# Reading a nanobody interface, mutation by mutation

Our target is L-dopachrome isomerase from a Verrucomicrobiota bacterium.

Here is its sequence: MPYLLIRTNRQISEAEQSSLLAEASQIVATSLAKPEKYVMVGYEPTSALVFDSKPDPAVFLDLRSIGIPEPARKTIAGALAKCMVERLDVSADRVYLVMTDVPAKHWGQGETTFG

And here is the starting nanobody, numbered sequentially along the chain: QVQLVESGGGLVQAGGSLRLSCAASGFTIYYSFIHWYRQAPGKEREWVAAIIVVTGYAHYADSVKGRFTISRDNAKNTVYLQMNSLKPEDTAVYYCNVLRAISPFDTKDYWGQGTQVTVSA

This is the structural model for those sequences.
Amino acid sequence: MPYLLIRTNRQISEAEQSSLLAEASQIVATSLAKPEKYVMVGYEPTSALVFDSKPDPAVFLDLRSIGIPEPARKTIAGALAKCMVERLDVSADRVYLVMTDVPAKHWGQGETTFG
Amino acid sequence: QVQLVESGGGLVQAGGSLRLSCAASGFTIYYSFIHWYRQAPGKEREWVAAIIVVTGYAHYADSVKGRFTISRDNAKNTVYLQMNSLKPEDTAVYYCNVLRAISPFDTKDYWGQGTQVTVSA
């Protein structure tokens, strides 16, 4: 049940968005050992984003998952950052990731929770 | 049945090279996150390298960075560890590992039997 939100001040074309989302979905599914059918990835551009008091390209990644295996965490971070650098043309120094391990009982689907 | 089988270990002089193979069966490596670990006698198992197969993104422990390269061949369902500039301290049993979902919420680690690498001075 992973969810990745890609928040950035970089606007890209619809075709580039499709490629970005597809690659990000594969990285998340593979790295967390989750079936890709349970992976949700969102691209949310915004003009109102600064980092280091500068409006230059930046990315904030919010990854939430039921389970984040310890051996995977650094490789997930590296793989996602490289994906952002290559597809959004941002500096690695301006890509940040937060990972949140969520208990299954706190993850809702439809009219129920997984816990 | 999920299996991982390592091969390519042996005895090599310091400064030499070896290529290890991790052949997978019962699943496709394409959608997998494959790890290499090693364990020297009397020591804990140590993470060495990993690859996200679908993208080719690889990550290495500091102790092997620049000397080891992980790669894959999807057609042979096999991951490789190319080990160059080998040192006596690289002597260990090398294992490949995959973590796989067994339900939406549970995973299981699968390990090969290991292959011995011995680096003589």

However plausible they look, all the structures and binding effects that follow are computed predictions, and none has been measured.

## Tyr57→Trp

Let's begin in the nanobody's CDR2, where Tyr57 lies along a target helix, against Thr75, Gly78, Ala79 and Lys82. Tryptophan offers that helix a larger aromatic surface.

In silico, the variant underperforms the starting design by a wide margin. It has no reliable binding pose, so we cannot read its new contacts. Perhaps the double ring is the wrong shape for this surface. The starting design is our current lead.

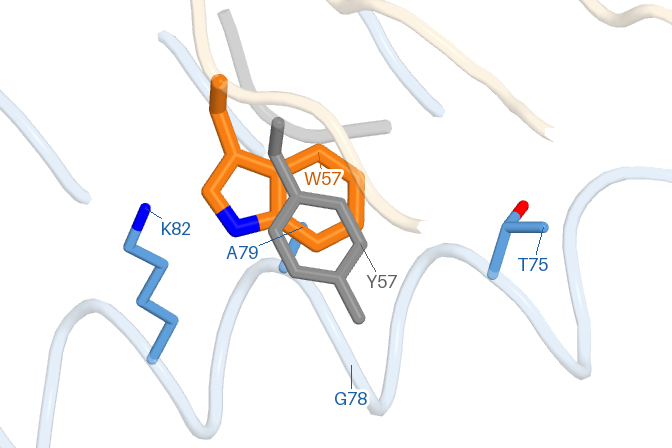
Tyr57→Trp, with the old side chain in gray, the new one in orange, and target residues Thr75, Gly78, Ala79 and Lys82 in blue. Throughout, dashed lines are the polar contacts of just the one model drawn; the text counts only contacts that most of the models share.

## Phe33→Arg

Now to CDR1. Phe33 bridges two helical stretches of the target, touching Thr30 and Ser31 on one and Ala72 and Thr75 on the other. Arginine is long, flexible and positively charged.

This variant heavily underperforms in silico and cannot be placed on the target with confidence. A likely reason is that these small, uncharged neighbors offer nothing to balance a buried charge. Phe33 stays.

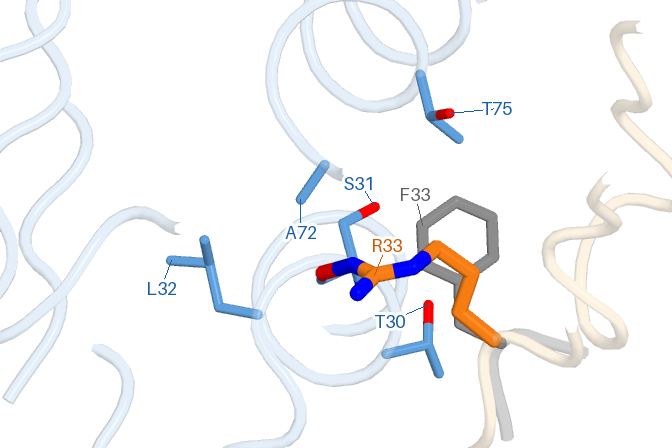
Phe33→Arg among target residues Thr30, Ser31, Leu32, Ala72 and Thr75.

## Phe33→Asn + Thr55→Asp

Here a small amide replaces the ring that meets target Thr30, Ser31, Ala72 and Thr75. Meanwhile Thr55 in CDR2, which only grazes target Ile27, becomes acidic.

The pair greatly underperforms the current lead in silico, with no dependable pose, and is dropped. Either polar group might pay a price for shedding water at the interface, but we cannot separate their effects.

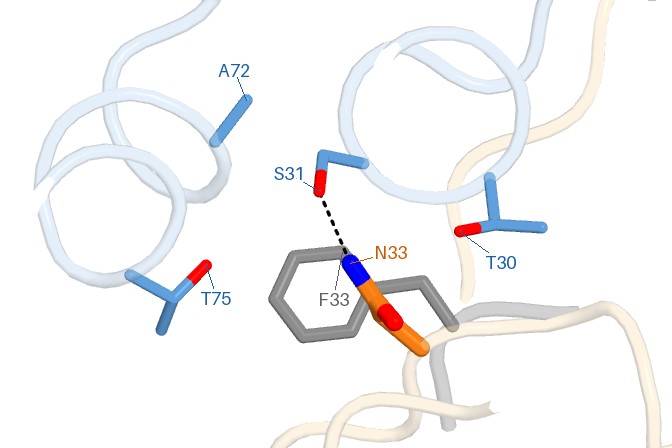
Phe33→Asn beside target residues Thr30, Ser31, Ala72 and Thr75.

## Phe33→Tyr

Tyrosine keeps the ring that sits against target Thr30, Ser31, Ala72 and Thr75, and adds a hydroxyl at its tip.

That addition is enough to make the variant underperform severely in silico. Its placement is uncertain, so we can only infer that the site lacks either room or a hydrogen-bond partner for the hydroxyl. The current lead stands.

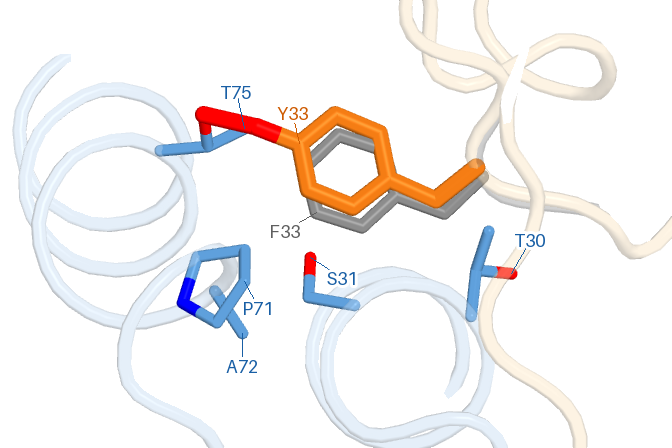
Phe33→Tyr with target residues Thr30, Ser31, Pro71, Ala72 and Thr75.

## Tyr57→Leu

Back to the CDR2 tyrosine that covers target Thr75, Gly78, Ala79 and Lys82. Leucine is hydrophobic, shorter and branched.

We see a large underperformance in silico, and no trustworthy complex to inspect. Glycine and alanine leave a shallow patch on a helix, and a flat ring may cover it better than a branched chain does. With tryptophan also faring poorly, hydrophobicity alone seems insufficient. We keep Tyr57.

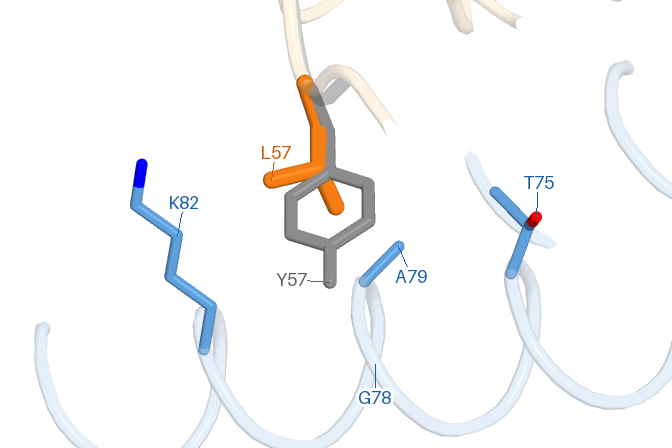
Tyr57→Leu, overlaid on the earlier design's pose, with target residues Thr75, Gly78, Ala79 and Lys82.

## Leu99→Ile

In CDR3, Leu99 rests against Ala33 and Pro69, both in target loops. Isoleucine moves the side chain's branch closer to the backbone.

In silico, the variant is about level with the current lead. Ile99 touches the same target residues, which suggests that either isomer supplies the nonpolar bulk this spot takes. The mutation is not carried forward.

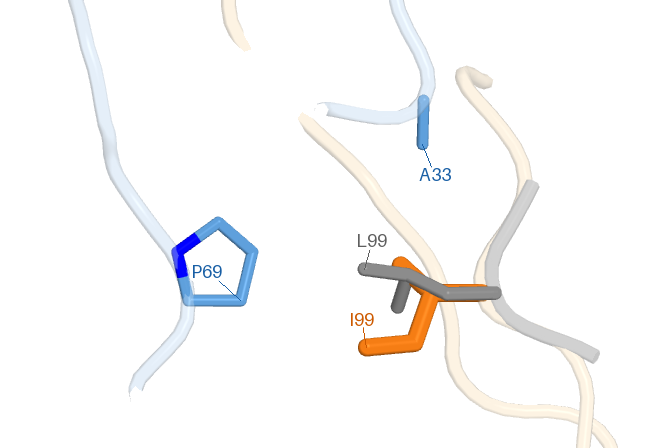
Leu99→Ile next to target residues Ala33 and Pro69.

## Tyr31→Ser + Tyr57→Asn

Two nanobody tyrosines become small polar residues. Tyr31 in CDR1 just brushes target Thr30, while Tyr57 spans target Thr75, Gly78, Ala79 and Lys82.

Together the mutations underperform markedly in silico, leaving the binding geometry unresolved. Losing the broad contact of Tyr57 is the more obvious suspect, although a contribution from Tyr31 cannot be excluded. Both tyrosines remain.

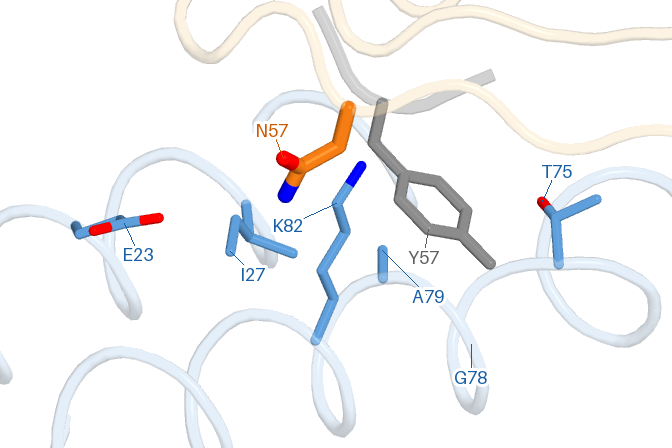
Tyr57→Asn with target residues Glu23, Ile27, Thr75, Gly78, Ala79 and Lys82.

## Tyr57→Thr + Pro104→Trp

This time threonine takes the place of the ring on target Thr75, Gly78, Ala79 and Lys82. Over in CDR3, Pro104, which leans on target Tyr38, becomes tryptophan.

The current lead far outperforms this variant in silico, and we set it aside. No convincing pose emerges. Threonine may leave the helix poorly covered, and replacing proline may loosen CDR3, but neither effect is isolated here.

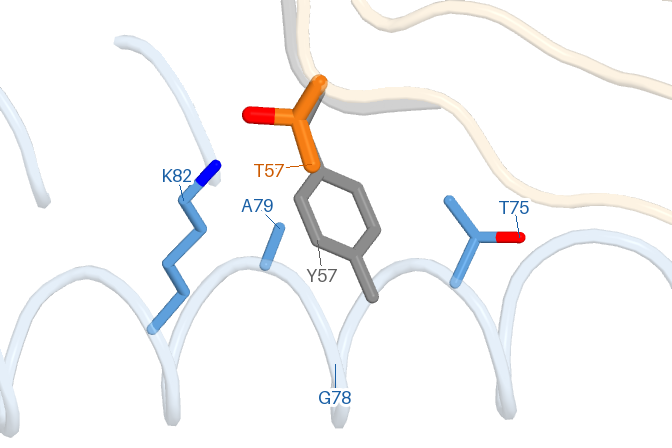
Tyr57→Thr, superimposed on the earlier design's pose, near target residues Thr75, Gly78, Ala79 and Lys82.

## Phe33→Val + Val54→Thr

Valine shortens the nanobody side chain facing target Thr30, Ser31, Ala72 and Thr75. In CDR2, Val54 touches target Gln26, and threonine keeps its shape while swapping a methyl for a hydroxyl.

The combination underperforms in silico, though less drastically than the earlier variants at position 33. Its contacts cannot be assigned reliably. Valine may be too short to span the site, or the new polarity at position 54 may be costly. Neither mutation is kept.

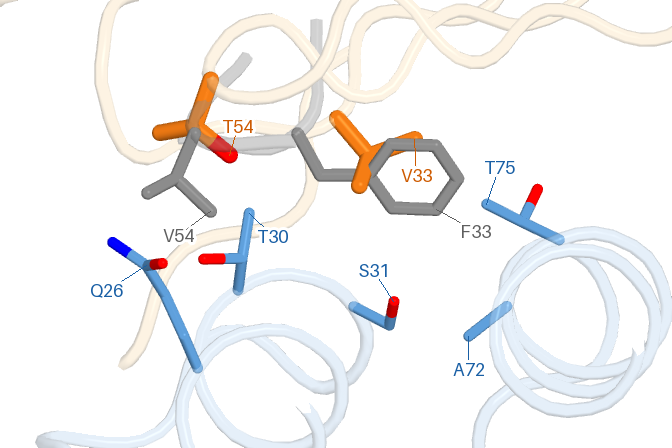
Phe33→Val + Val54→Thr with target residues Gln26, Thr30, Ser31, Ala72 and Thr75.

## Phe105→Ile

Further along CDR3, Phe105 meets the hydrophobic loop residues Ile66 and Phe114 of the target. Isoleucine trades the ring for a compact, branched chain.

This variant outperforms the current lead in silico. Ile105 keeps both partners and also reaches target Ala104. The smaller side chain plausibly settles more snugly into this nonpolar patch, where a ring appears unnecessary. The variant becomes the current lead, and we build on it.

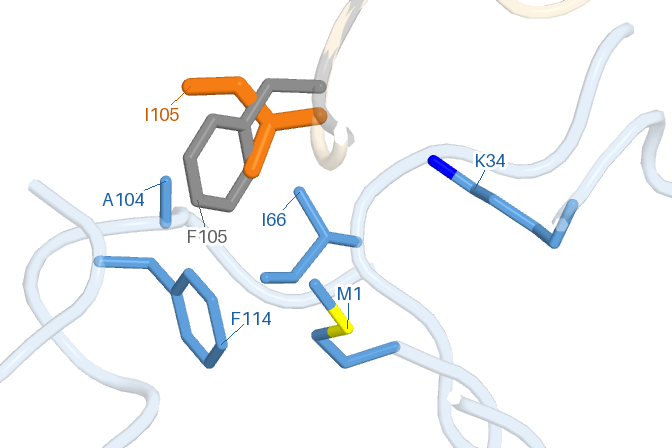
Phe105→Ile among target residues Met1, Lys34, Ile66, Ala104 and Phe114.

## Leu99→Phe

We return to the CDR3 leucine that contacts target Ala33 and Pro69, and put an aromatic ring in its place.

In silico, the result is a steep underperformance. Phe99 holds on to Pro69 but loses Ala33. Elsewhere, nanobody Ile52 loses a contact with target Ser31 that it makes in the current lead. Since isoleucine was tolerated, bulk is a likely cause, with the ring perhaps nudging the nanobody out of position. Leu99 stays.

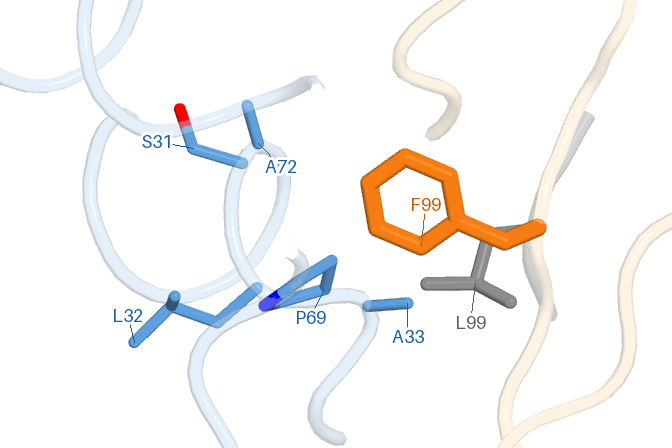
Leu99→Phe with target residues Ser31, Leu32, Ala33, Pro69 and Ala72.

## Ser32→Trp + Tyr57→Ala

One side chain grows and another shrinks. Ser32 in CDR1 has only a glancing contact with target Thr30, and Tyr57 lies across target Thr75, Gly78, Ala79 and Lys82.

The variant strongly underperforms in silico, and its position on the target is unclear. Alanine presumably gives up most of the helix contact, and tryptophan may add crowding of its own. We carry neither forward.

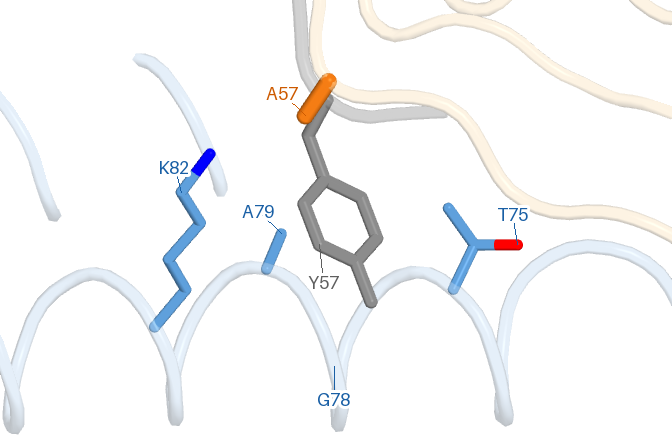
Tyr57→Ala, laid onto the earlier design's pose, beside target residues Thr75, Gly78, Ala79 and Lys82.

## Ile52→Thr

In the current lead, Ile52 of CDR2 nestles against target Thr30, Ser31 and Thr75. Threonine is similarly branched, but smaller, and carries a hydroxyl as those neighbors do.

It underperforms by a long way in silico, without a credible pose. Target threonines present methyl groups as well as hydroxyls, so nonpolar packing may be what counts here. Ile52 is retained.

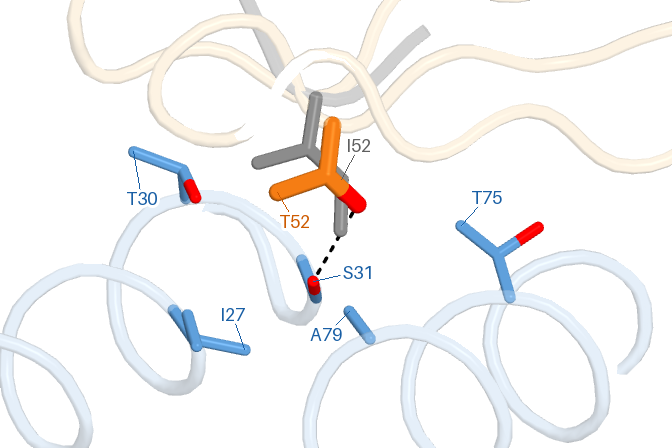
Ile52→Thr near target residues Ile27, Thr30, Ser31, Thr75 and Ala79.

## Ala101→Pro

Ala101 in CDR3 sits against target Pro35. Proline adds nonpolar surface and restricts the loop's backbone.

The variant roughly matches the current lead in silico. Pro101 touches target Ala33 as well as Pro35, and nanobody Ile105 gains a backbone hydrogen bond to target Lys34. Notice that these extra contacts bring no clear predicted benefit, and they don't tell us why. We stay with Ala101.

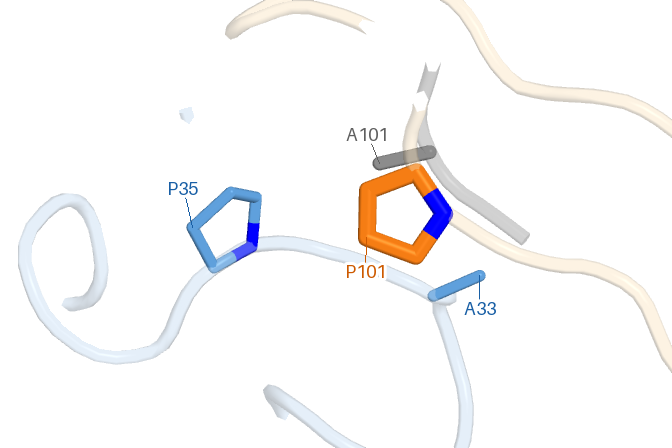
Ala101→Pro alongside target residues Ala33 and Pro35.

## Thr55→Val + Thr107→Ala

Two nanobody threonines lose their hydroxyls. Thr55 in CDR2 now rests on target Ile27, while Thr107 in CDR3 only skims target Ala33.

In silico, the pair outperforms the current lead and takes its place. Val55 touches target Glu23 as well as Ile27, and Ala107 remains at the fringe of target Ala33. A better nonpolar match with Ile27 is a reasonable explanation, but the mutations arrive together, so neither can claim the credit.

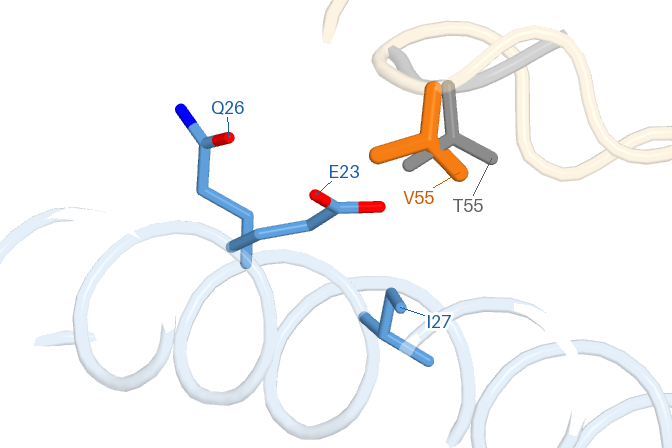
Thr55→Val facing target residues Glu23, Gln26 and Ile27.

## Phe33→Trp + Pro104→Leu

Tryptophan enlarges the CDR1 ring that contacts target Thr30, Ser31, Ala72 and Thr75. Leucine replaces the CDR3 proline beside target Tyr38.

This variant underperforms dramatically in silico, and its modelled arrangement is too uncertain to interpret. Crowding at position 33 would fit what we saw with tyrosine, though losing the proline could matter too. The current lead is unchanged.

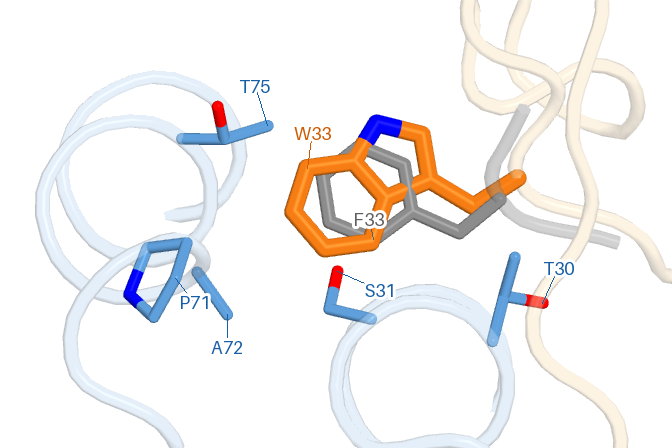
Phe33→Trp among target residues Thr30, Ser31, Pro71, Ala72 and Thr75.

## Phe33→Leu

Consider again the nanobody ring between target Thr30, Ser31, Ala72 and Thr75. Leucine is nonaromatic and nonpolar, smaller than phenylalanine and longer than valine.

The variant outperforms in silico and becomes the current lead. Leu33 keeps Ser31 and Ala72 but gives up Thr30 and Thr75, so the contacts alone do not explain the gain. Perhaps phenylalanine is a little too large, and leucine eases the fit while retaining enough reach. That would agree with the poor showing of variants carrying larger, shorter or polar residues here.

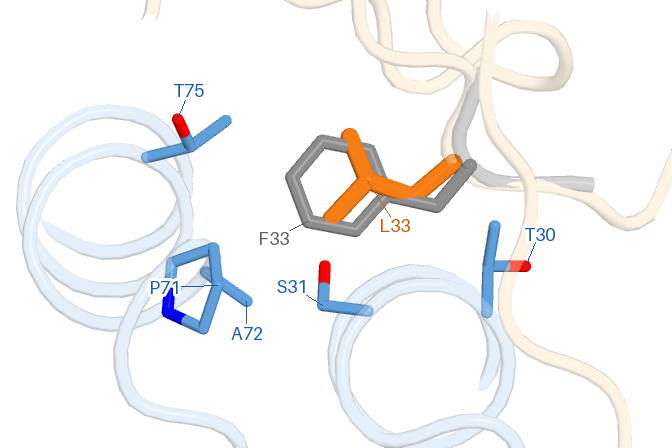
Phe33→Leu with target residues Thr30, Ser31, Pro71, Ala72 and Thr75.

## Tyr57→Gln + Leu99→Ile

Glutamine puts a flexible amide where Tyr57 meets target Thr75, Gly78, Ala79 and Lys82. Isoleucine replaces the CDR3 leucine on target Ala33 and Pro69.

The pair sharply underperforms the current lead in silico and is not kept. Gln57 reaches only Ala79 and Lys82, while Ile99 adds target Pro71. Nanobody His59 loses target Lys74 and its hydrogen bond to Thr75, and Val55 parts from target Ile27. New contacts from nanobody Leu33 to target Thr75, and from His59 to target Gly78, evidently do not compensate. Because Leu99→Ile alone was neutral in the starting design, losing the tyrosine is the likelier cause.

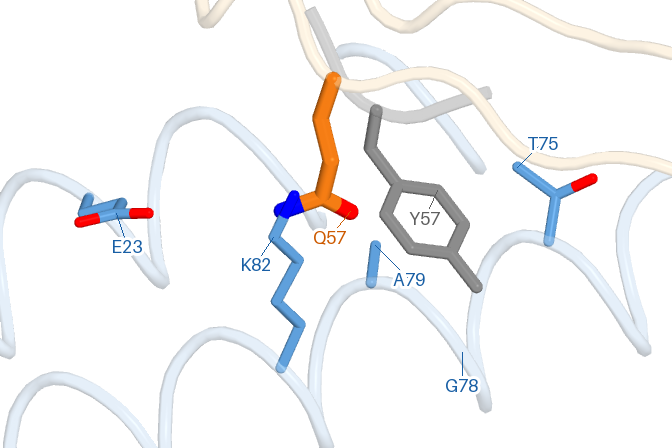
Tyr57→Gln beside target residues Glu23, Thr75, Gly78, Ala79 and Lys82.

## Phe33→Leu + Thr55→Val + Phe105→Ile + Thr107→Ala

These are the mutations in our best design overall. It far outperforms the starting nanobody in silico, and its interface is predicted with confidence.

Here is its sequence: QVQLVESGGGLVQAGGSLRLSCAASGFTIYYSLIHWYRQAPGKEREWVAAIIVVVGYAHYADSVKGRFTISRDNAKNTVYLQMNSLKPEDTAVYYCNVLRAISPIDAKDYWGQGTQVTVSA

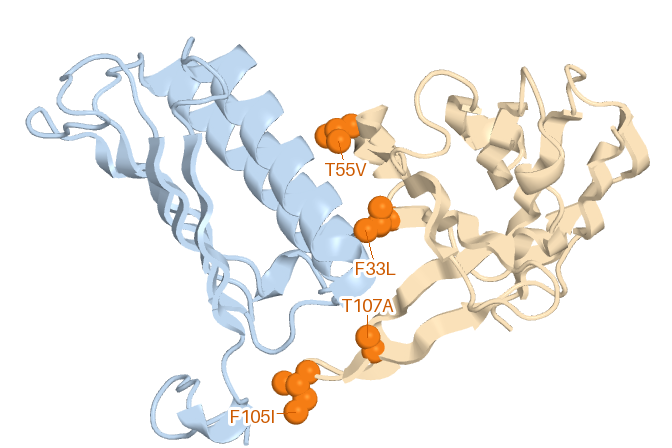
The whole final complex, with the target in pale blue, the nanobody in pale orange, and the side chains that differ from the start as orange spheres.

## What this target wants from a binder

On the target's helices, the predictions favor closely sized, mostly nonpolar side chains. Nanobody Tyr57 covers target Thr75, Gly78, Ala79 and Lys82, and every variant that replaces it underperforms heavily. Position 33 does best with leucine, against target Ser31 and Ala72, and position 52 prefers isoleucine to threonine, against target Thr30 and Thr75.

Around them, nanobody Val54 and Val55 meet target Gln26 and Ile27, although the gain with Val55 is only seen alongside Ala107. Nanobody His35 touches target Pro71, and His59 hydrogen-bonds to target Thr75, but neither histidine is tested by mutation.

On the target's loops, the predictions favor compact hydrophobic residues from CDR3. That means leucine or isoleucine at position 99 for target Ala33 and Pro69, alanine or proline at 101 for Pro35, and isoleucine at 105 for Ile66 and Phe114. Pro104, on target Tyr38, is sensible to keep, though it is never changed alone.

What the predictions disfavor is charge, polarity or extra bulk at nanobody position 33, phenylalanine at 99, threonine at 52, and the loss of Tyr57. For predicted binding to this surface, the fit of a side chain appears to matter more than how many neighbors it touches.